# Reshaping a nanobody against an Rrf2 family regulator

The target is an Rrf2 family transcriptional regulator, possibly just one domain of it. The site is largely helical, with adjoining loops and a bit of strand, and mixes hydrophobic side chains with acidic ones.

Target sequence: MKKISSRFSMAVHILSLIALSPSSSTSDVIAGSVQTNPVIIRRIIGQLKKAGLVGVRAGVGGTYLLKELDEITLLDLYKAVEVVEDDELFNFHDHPNPKCPVGANIESVFRTKMLQAQSAMEQELAQVTLDQLVSELTEKMAHK

Starting nanobody (112 residues): EVQLVESGGGLVQAGGSLRLSCVASGISIINRMYAWYRQPPGNERDWVATIGPSSTLYADSVKGRFTVSRDNAKNTLYLQMNSLEPEDTATYYCWDIRKQIWGQGTLVTVSS

The predicted pose of the binder on its target:
Amino acid sequence: MKKISSRFSMAVHILSLIALSPSSSTSDVIAGSVQTNPVIIRRIIGQLKKAGLVGVRAGVGGTYLLKELDEITLLDLYKAVEVVEDDELFNFHDHPNPKCPVGANIESVFRTKMLQAQSAMEQELAQVTLDQLVSELTEKMAHK
Amino acid sequence: EVQLVESGGGLVQAGGSLRLSCVASGISIINRMYAWYRQPPGNERDWVATIGPSSTLYADSVKGRFTVSRDNAKNTLYLQMNSLEPEDTATYYCWDIRKQIWGQGTLVTVSS
Repeated sequence: MKKISSRFSMAVHILSLIALSPSSSTSDVIAGSVQTNPVIIRRIIGQLKKAGLVGVRAGVGGTYLLKELDEITLLDLYKAVEVVEDDELFNFHDHPNPKCPVGANIESVFRTKMLQAQSAMEQELAQVTLDQLVSELTEKMAHK
Repeated sequence: EVQLVESGGGLVQAGGSLRLSCVASGISIINRMYAWYRQPPGNERDWVATIGPSSTLYADSVKGRFTVSRDNAKNTLYLQMNSLEPEDTATYYCWDIRKQIWGQGTLVTVSS
């Protein structure tokens, strides 16, 4: 399984920062918060822009949200930054032996179970809005 | 149409106090997150405070001097500013975090 958390978690961090700190939305400031290379931040912002989630102001204006926080889900972010071949998260090994009863049938049986698991993950992500996440983040920031 | 209107700004002597109001219309403030920002003359907007449904956060420069609050019945957010310093001179803005909408601002001038 590919690690999907790096780009996805950075996208969540980027949008949360923009939502809470609109004056701190340039790639350099965001890269400082995420602790990564500004080139990586600009690449992720480009993916979010292509997905219609953010805009970028000309000059030194920074990045801004194009939707209200309760209209953005974690599934939206996942789809924007994670490239999943043929909409399938899991790969299957090539060319099992068709003369073996297990080899002839294992892909069909296993693929069905893996697609069900992927669907369940996507349904959970679709239920979490950026508004809910940012609200919980604000509570944690205040708790110390 | 959602609008935020700040008021209560004015001229005050150093060491004085002032209470700003942000009245929301077209939306209820209940269970929503709001922030106060300020823009000193010739500078960018700086974060001052955030108020959520059950929590508040303050910039280090205002902690202990400023208090943010809400009155749900009046659909209004407040910023109580005490022990004002000339460095607090700025236009103060209210910000609706979910809607990503600014108010028009209210000017605070602190004279030495």

Numbering runs sequentially along each chain, not by an antibody scheme. Every structure here is computed, and every effect on binding is a model's judgement of the interface rather than a measurement. Each mutant is built from, and compared with, the best design so far: the incumbent.

## 1. Q100W

With Q100W in CDR3, predicted binding is greatly reduced. The glutamine hydrogen-bonds to the backbone of target A19 and rests against L65 and L69. The tryptophan mutant has no reliable pose, perhaps because a rigid ring cannot fit where a slender polar chain does.

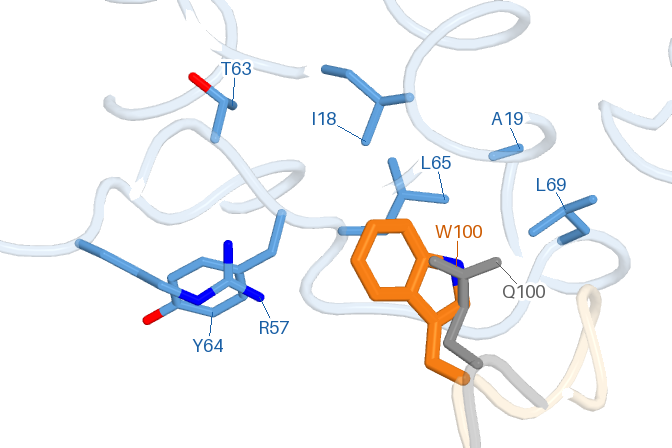
Q100W laid onto the incumbent's pose near target A19, L65 and L69, with the old side chain gray, the new one orange and target residues blue. Here and below, any dashes link polar atoms that lie close in one sampled model; the text goes by what most predictions agree on, which may be fewer bonds.

## 2. T50P and L57I

These CDR2 replacements together lower predicted affinity. Isoleucine keeps the leucine's packing against target M141 and A142, while proline loses only a glancing contact with T138. Binder S54 even gains a backbone hydrogen bond to target E139. The contacts don't explain the drop, and neither replacement can be singled out.

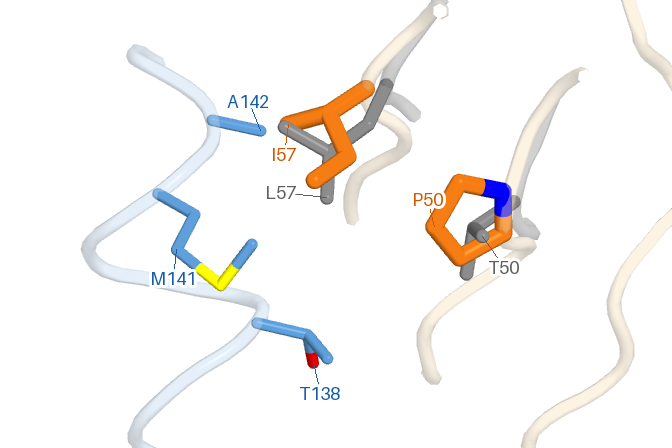
T50P and L57I beside target T138, M141 and A142.

## 3. R98T

R98T, in CDR3, is predicted to be advantageous and becomes the incumbent. Both residues make a backbone-to-backbone hydrogen bond with target L69 and lie against D70 and D131. The arginine's salt bridge to D131 becomes a hydrogen bond. A short hydroxyl side chain may satisfy that aspartate with less flexibility to give up.

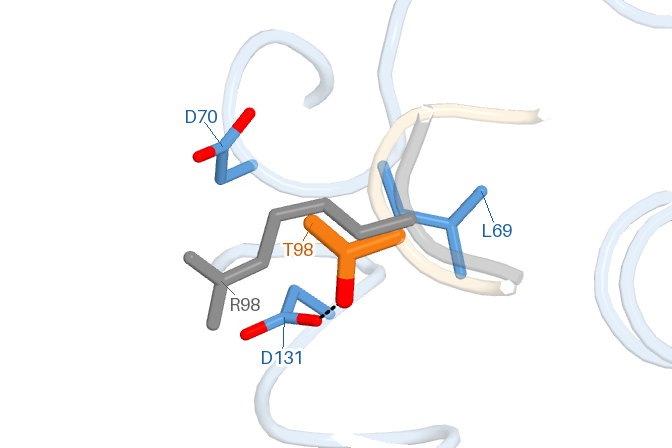
R98T with target L69, D70 and D131.

## 4. S55G

Predicted binding is essentially unchanged by S55G, so the incumbent stays. This CDR2 serine hydrogen-bonds to target E139, whereas glycine only grazes A142. The hydroxyl seems dispensable in this version of the loop.

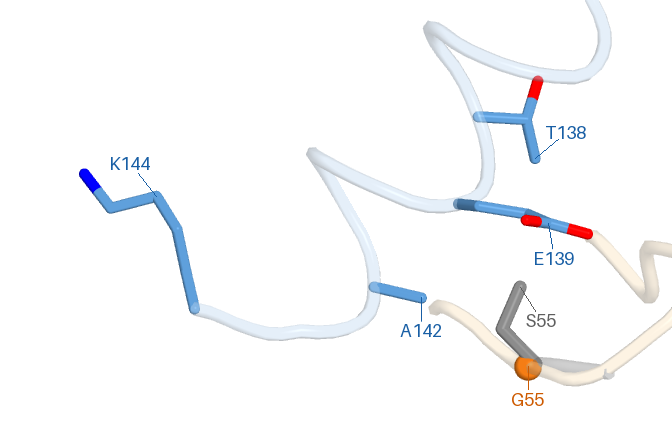
S55G near target E139 and A142.

## 5. I29V and P53A

The mutant carrying I29V and P53A is more likely to bind, by the model, and both replacements carry forward. Position 29, in CDR1, has no consistent target contact either way. In CDR2, proline only brushes target S135 and E139, but alanine makes a backbone hydrogen bond to E139, and binder S55 now packs against that glutamate.

Alanine has the backbone NH that proline lacks, a plausible reason for the gain, though the replacements were not tested separately.

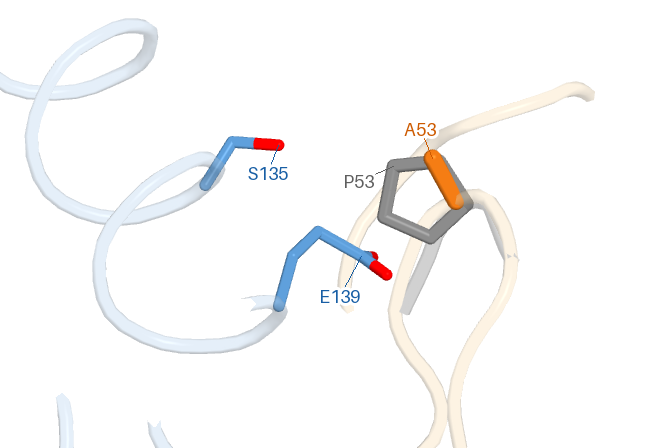
P53A beside target S135 and E139.

## 6. S54E

S54E is predicted to be tolerated, with no gain to displace the incumbent. The serine's side-chain hydrogen bond to target E139 disappears while the backbone one survives. Even a like charge does little here, suggesting that the main chain makes the contact that matters.

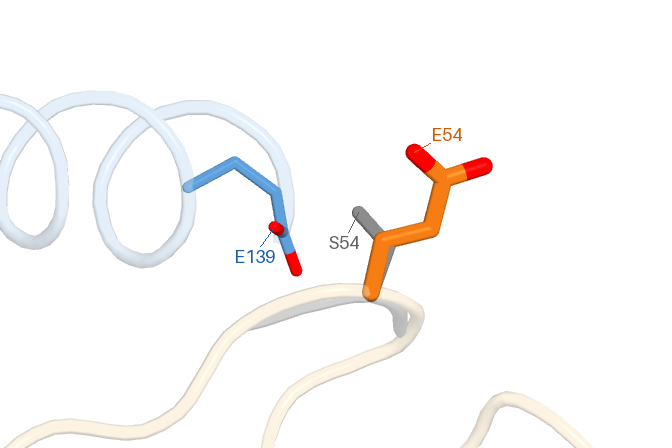
S54E and target E139.

## 7. A53L and S55R

Predicted affinity is much lower with A53L and S55R. Both positions keep their backbone bonds to target E139. Leucine adds packing on S135 and arginine reaches A142 and H143, but the serine's side-chain bond to E139 goes, as does a salt bridge from binder K99 to target D70. Larger residues may crowd this turn, though the pair doesn't reveal which is responsible.

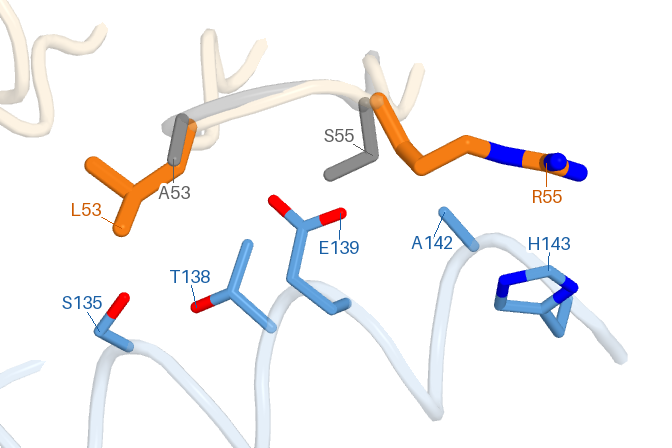
A53L and S55R around target S135, E139, A142 and H143.

## 8. T98R

Restoring arginine with T98R is predicted to be damaging. The salt bridge to target D131 returns, but binder K99 loses its own to D70. This agrees with mutant 3: an opposite charge is not automatically the best partner for an aspartate.

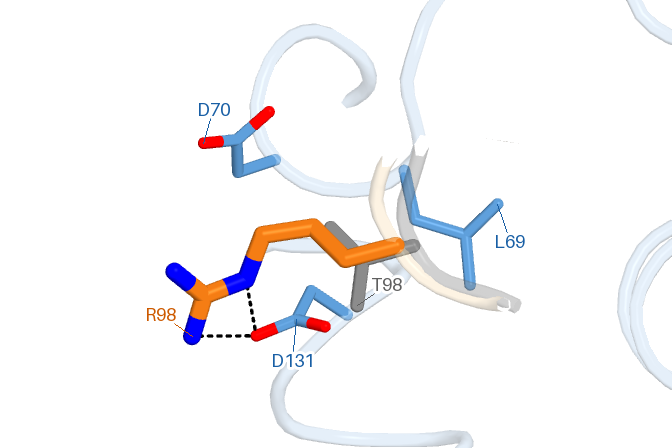
T98R against target L69, D70 and D131.

## 9. Q100R

Q100R improves predicted binding and gives a new incumbent. Where glutamine hydrogen-bonds to the backbone of target A19, arginine engages the backbone of I18, A19 and S21. It keeps the L65 packing and trades L69 for A19. Binder W95 gains contact with target S21, while binder Y37 loses its bond to the L20 backbone.

These target residues lie where a helix gives way to a loop. Exposed carbonyls at such a helix end suit a positively charged hydrogen-bond donor, which may explain the gain.

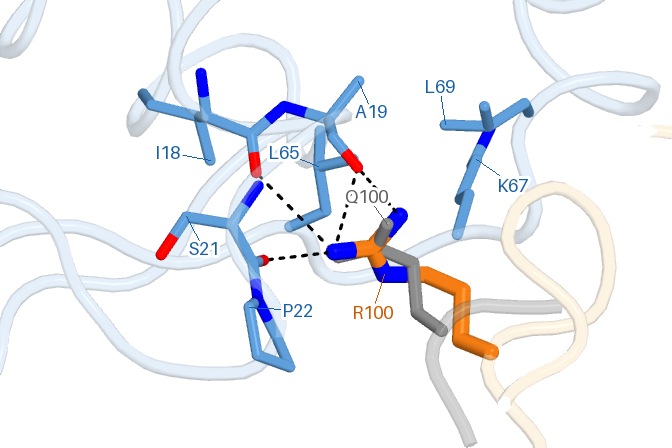
Q100R among target I18, A19, S21, L65 and L69.

## 10. T98S

By the model, T98S is about as likely to bind as the incumbent, which stays. Serine keeps the backbone bond to target L69 and the hydrogen bond to D131, but no longer packs against D70 or D131. Binder K99 also loses its D70 salt bridge, so that loss alone probably doesn't explain mutant 8. A small hydroxyl residue appears sufficient here.

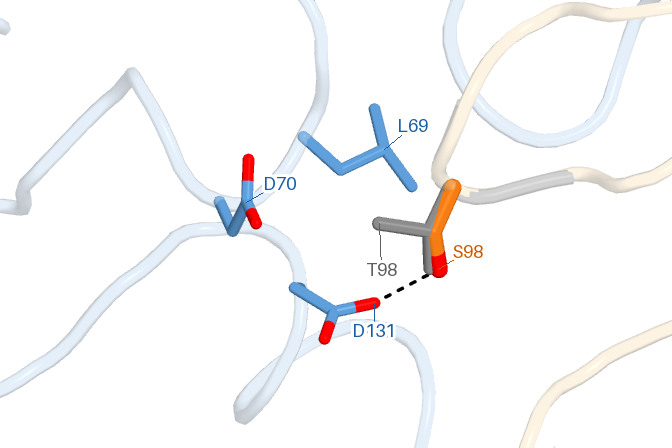
T98S next to target L69, D70 and D131.

## 11. G52R and L57F

Together, G52R and L57F are predicted to be severely damaging. In the incumbent, the glycine sits just within reach of target T138 and E139, and the leucine lies on M141 and A142. The mutant cannot be placed with confidence. Either added bulk or the loss of glycine's backbone freedom could be at fault.

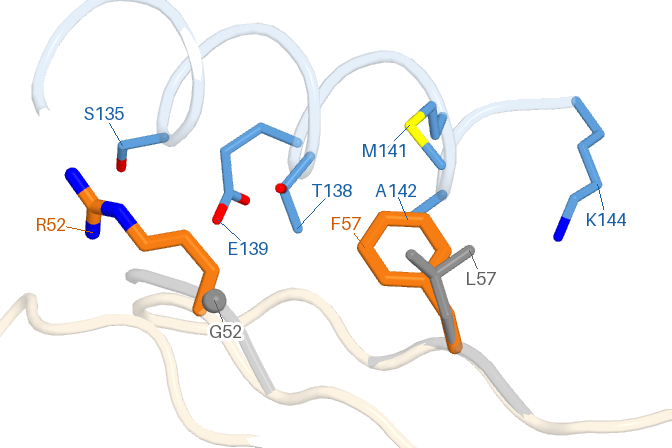
G52R and L57F laid onto the incumbent's pose, near target T138, E139, M141 and A142.

## 12. S55R

On its own, S55R makes the nanobody far less likely to bind, by the model. The serine holds target E139 through both backbone and side chain, while the arginine mutant yields no dependable pose. Since glycine was tolerated earlier, size is a likelier problem than the missing hydroxyl. This replacement may also account for mutant 7.

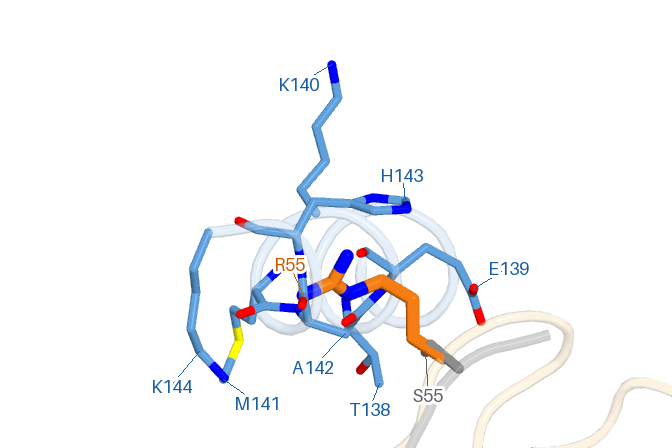
S55R laid onto the incumbent's pose, by target E139, A142 and H143.

## 13. A53R and R100Q

Predicted binding is reduced by A53R with R100Q. The new arginine keeps the backbone bond to target E139, packs against it and hydrogen-bonds to S135. The glutamine gives up the bonds to target I18 and S21. Binder Y37 and R45 gain hydrogen bonds, but W95 loses packing on target L20 and S21, and K99 its D70 salt bridge. Undoing mutant 9 could explain the decline, leaving the effect of A53R unresolved.

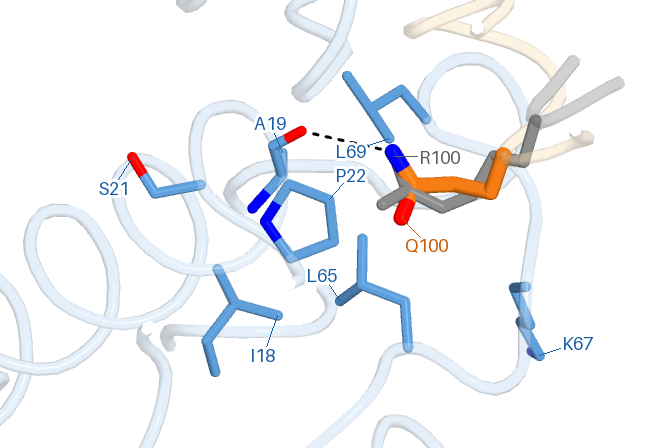
R100Q near target I18, A19, S21, L65 and L69.

## 14. R100Y

R100Y sharply lowers predicted affinity. Tyrosine packs against target Y64 and L65 but makes none of the arginine's backbone bonds. Binder W95 loses target L20 and S21, although binder Y37 regains its L20 bond. Taken with mutant 1, this suggests that aromatic packing cannot replace polar contact with the helix end.

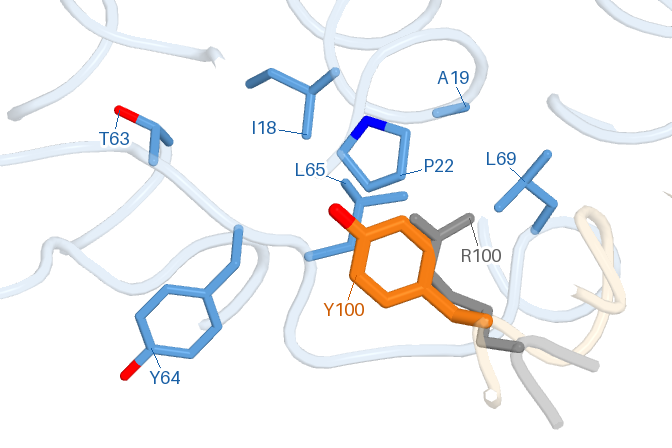
R100Y with target I18, A19, Y64 and L65.

## 15. W95F and K99F

The CDR3 pair W95F and K99F leaves predicted binding greatly reduced, with no trustworthy pose. The tryptophan covers target L20, S21 and P22, and the lysine forms salt bridges with E68 and D70. Phenylalanine offers a smaller ring at one position and no charge at the other, and either could matter.

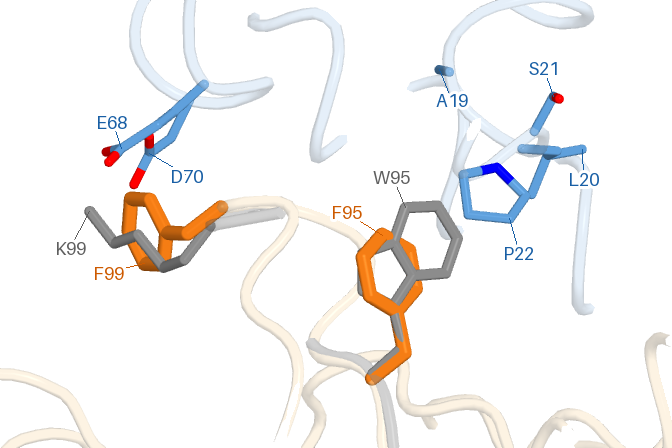
W95F and K99F laid onto the incumbent's pose, near target L20, S21, P22, E68 and D70.

## What this target wants

The best design is mutant 9, which carries I29V, P53A, R98T and Q100R. It has a confidently modelled interface and is far more likely to bind than the starting nanobody, by the model.

Final sequence: EVQLVESGGGLVQAGGSLRLSCVASGISVINRMYAWYRQPPGNERDWVATIGASSTLYADSVKGRFTVSRDNAKNTLYLQMNSLEPEDTATYYCWDITKRIWGQGTLVTVSS

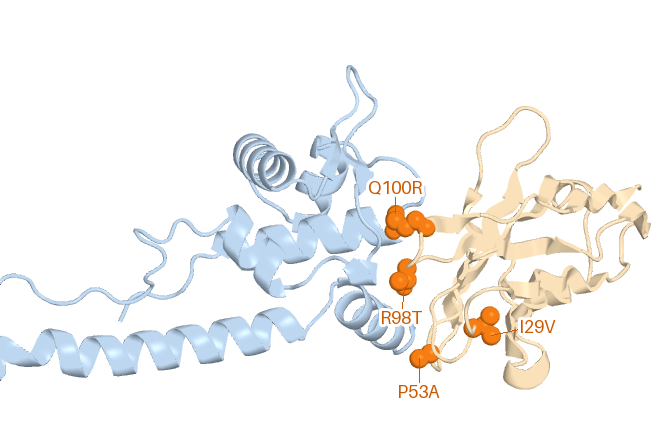
The final complex, with the target pale blue, the nanobody pale orange and side chains that differ from the start as orange spheres.

In CDR3, the predictions favor arginine at 100, bonding to the target backbone at I18, A19 and S21, and threonine or serine at 98, facing target D131. Binder W95 over target L20 to P22 and binder K99 beside target E68 and D70 look worth keeping, though they were only changed together.

In CDR2, the predictions favor a turn whose backbone at 53 to 55 grips target E139, with alanine at 53 and a small residue at 55. Position 54 accepts serine or glutamate. Binder L57 supplies hydrophobic contact with target M141 and A142, while M33 in CDR1, never varied, covers target V134 and S135.

The predictions argue against aromatic rings at 100 and arginine at 55 or 98. Even beside this target's acidic residues, well-placed hydrogen bonds appear to matter more than simply adding positive charge.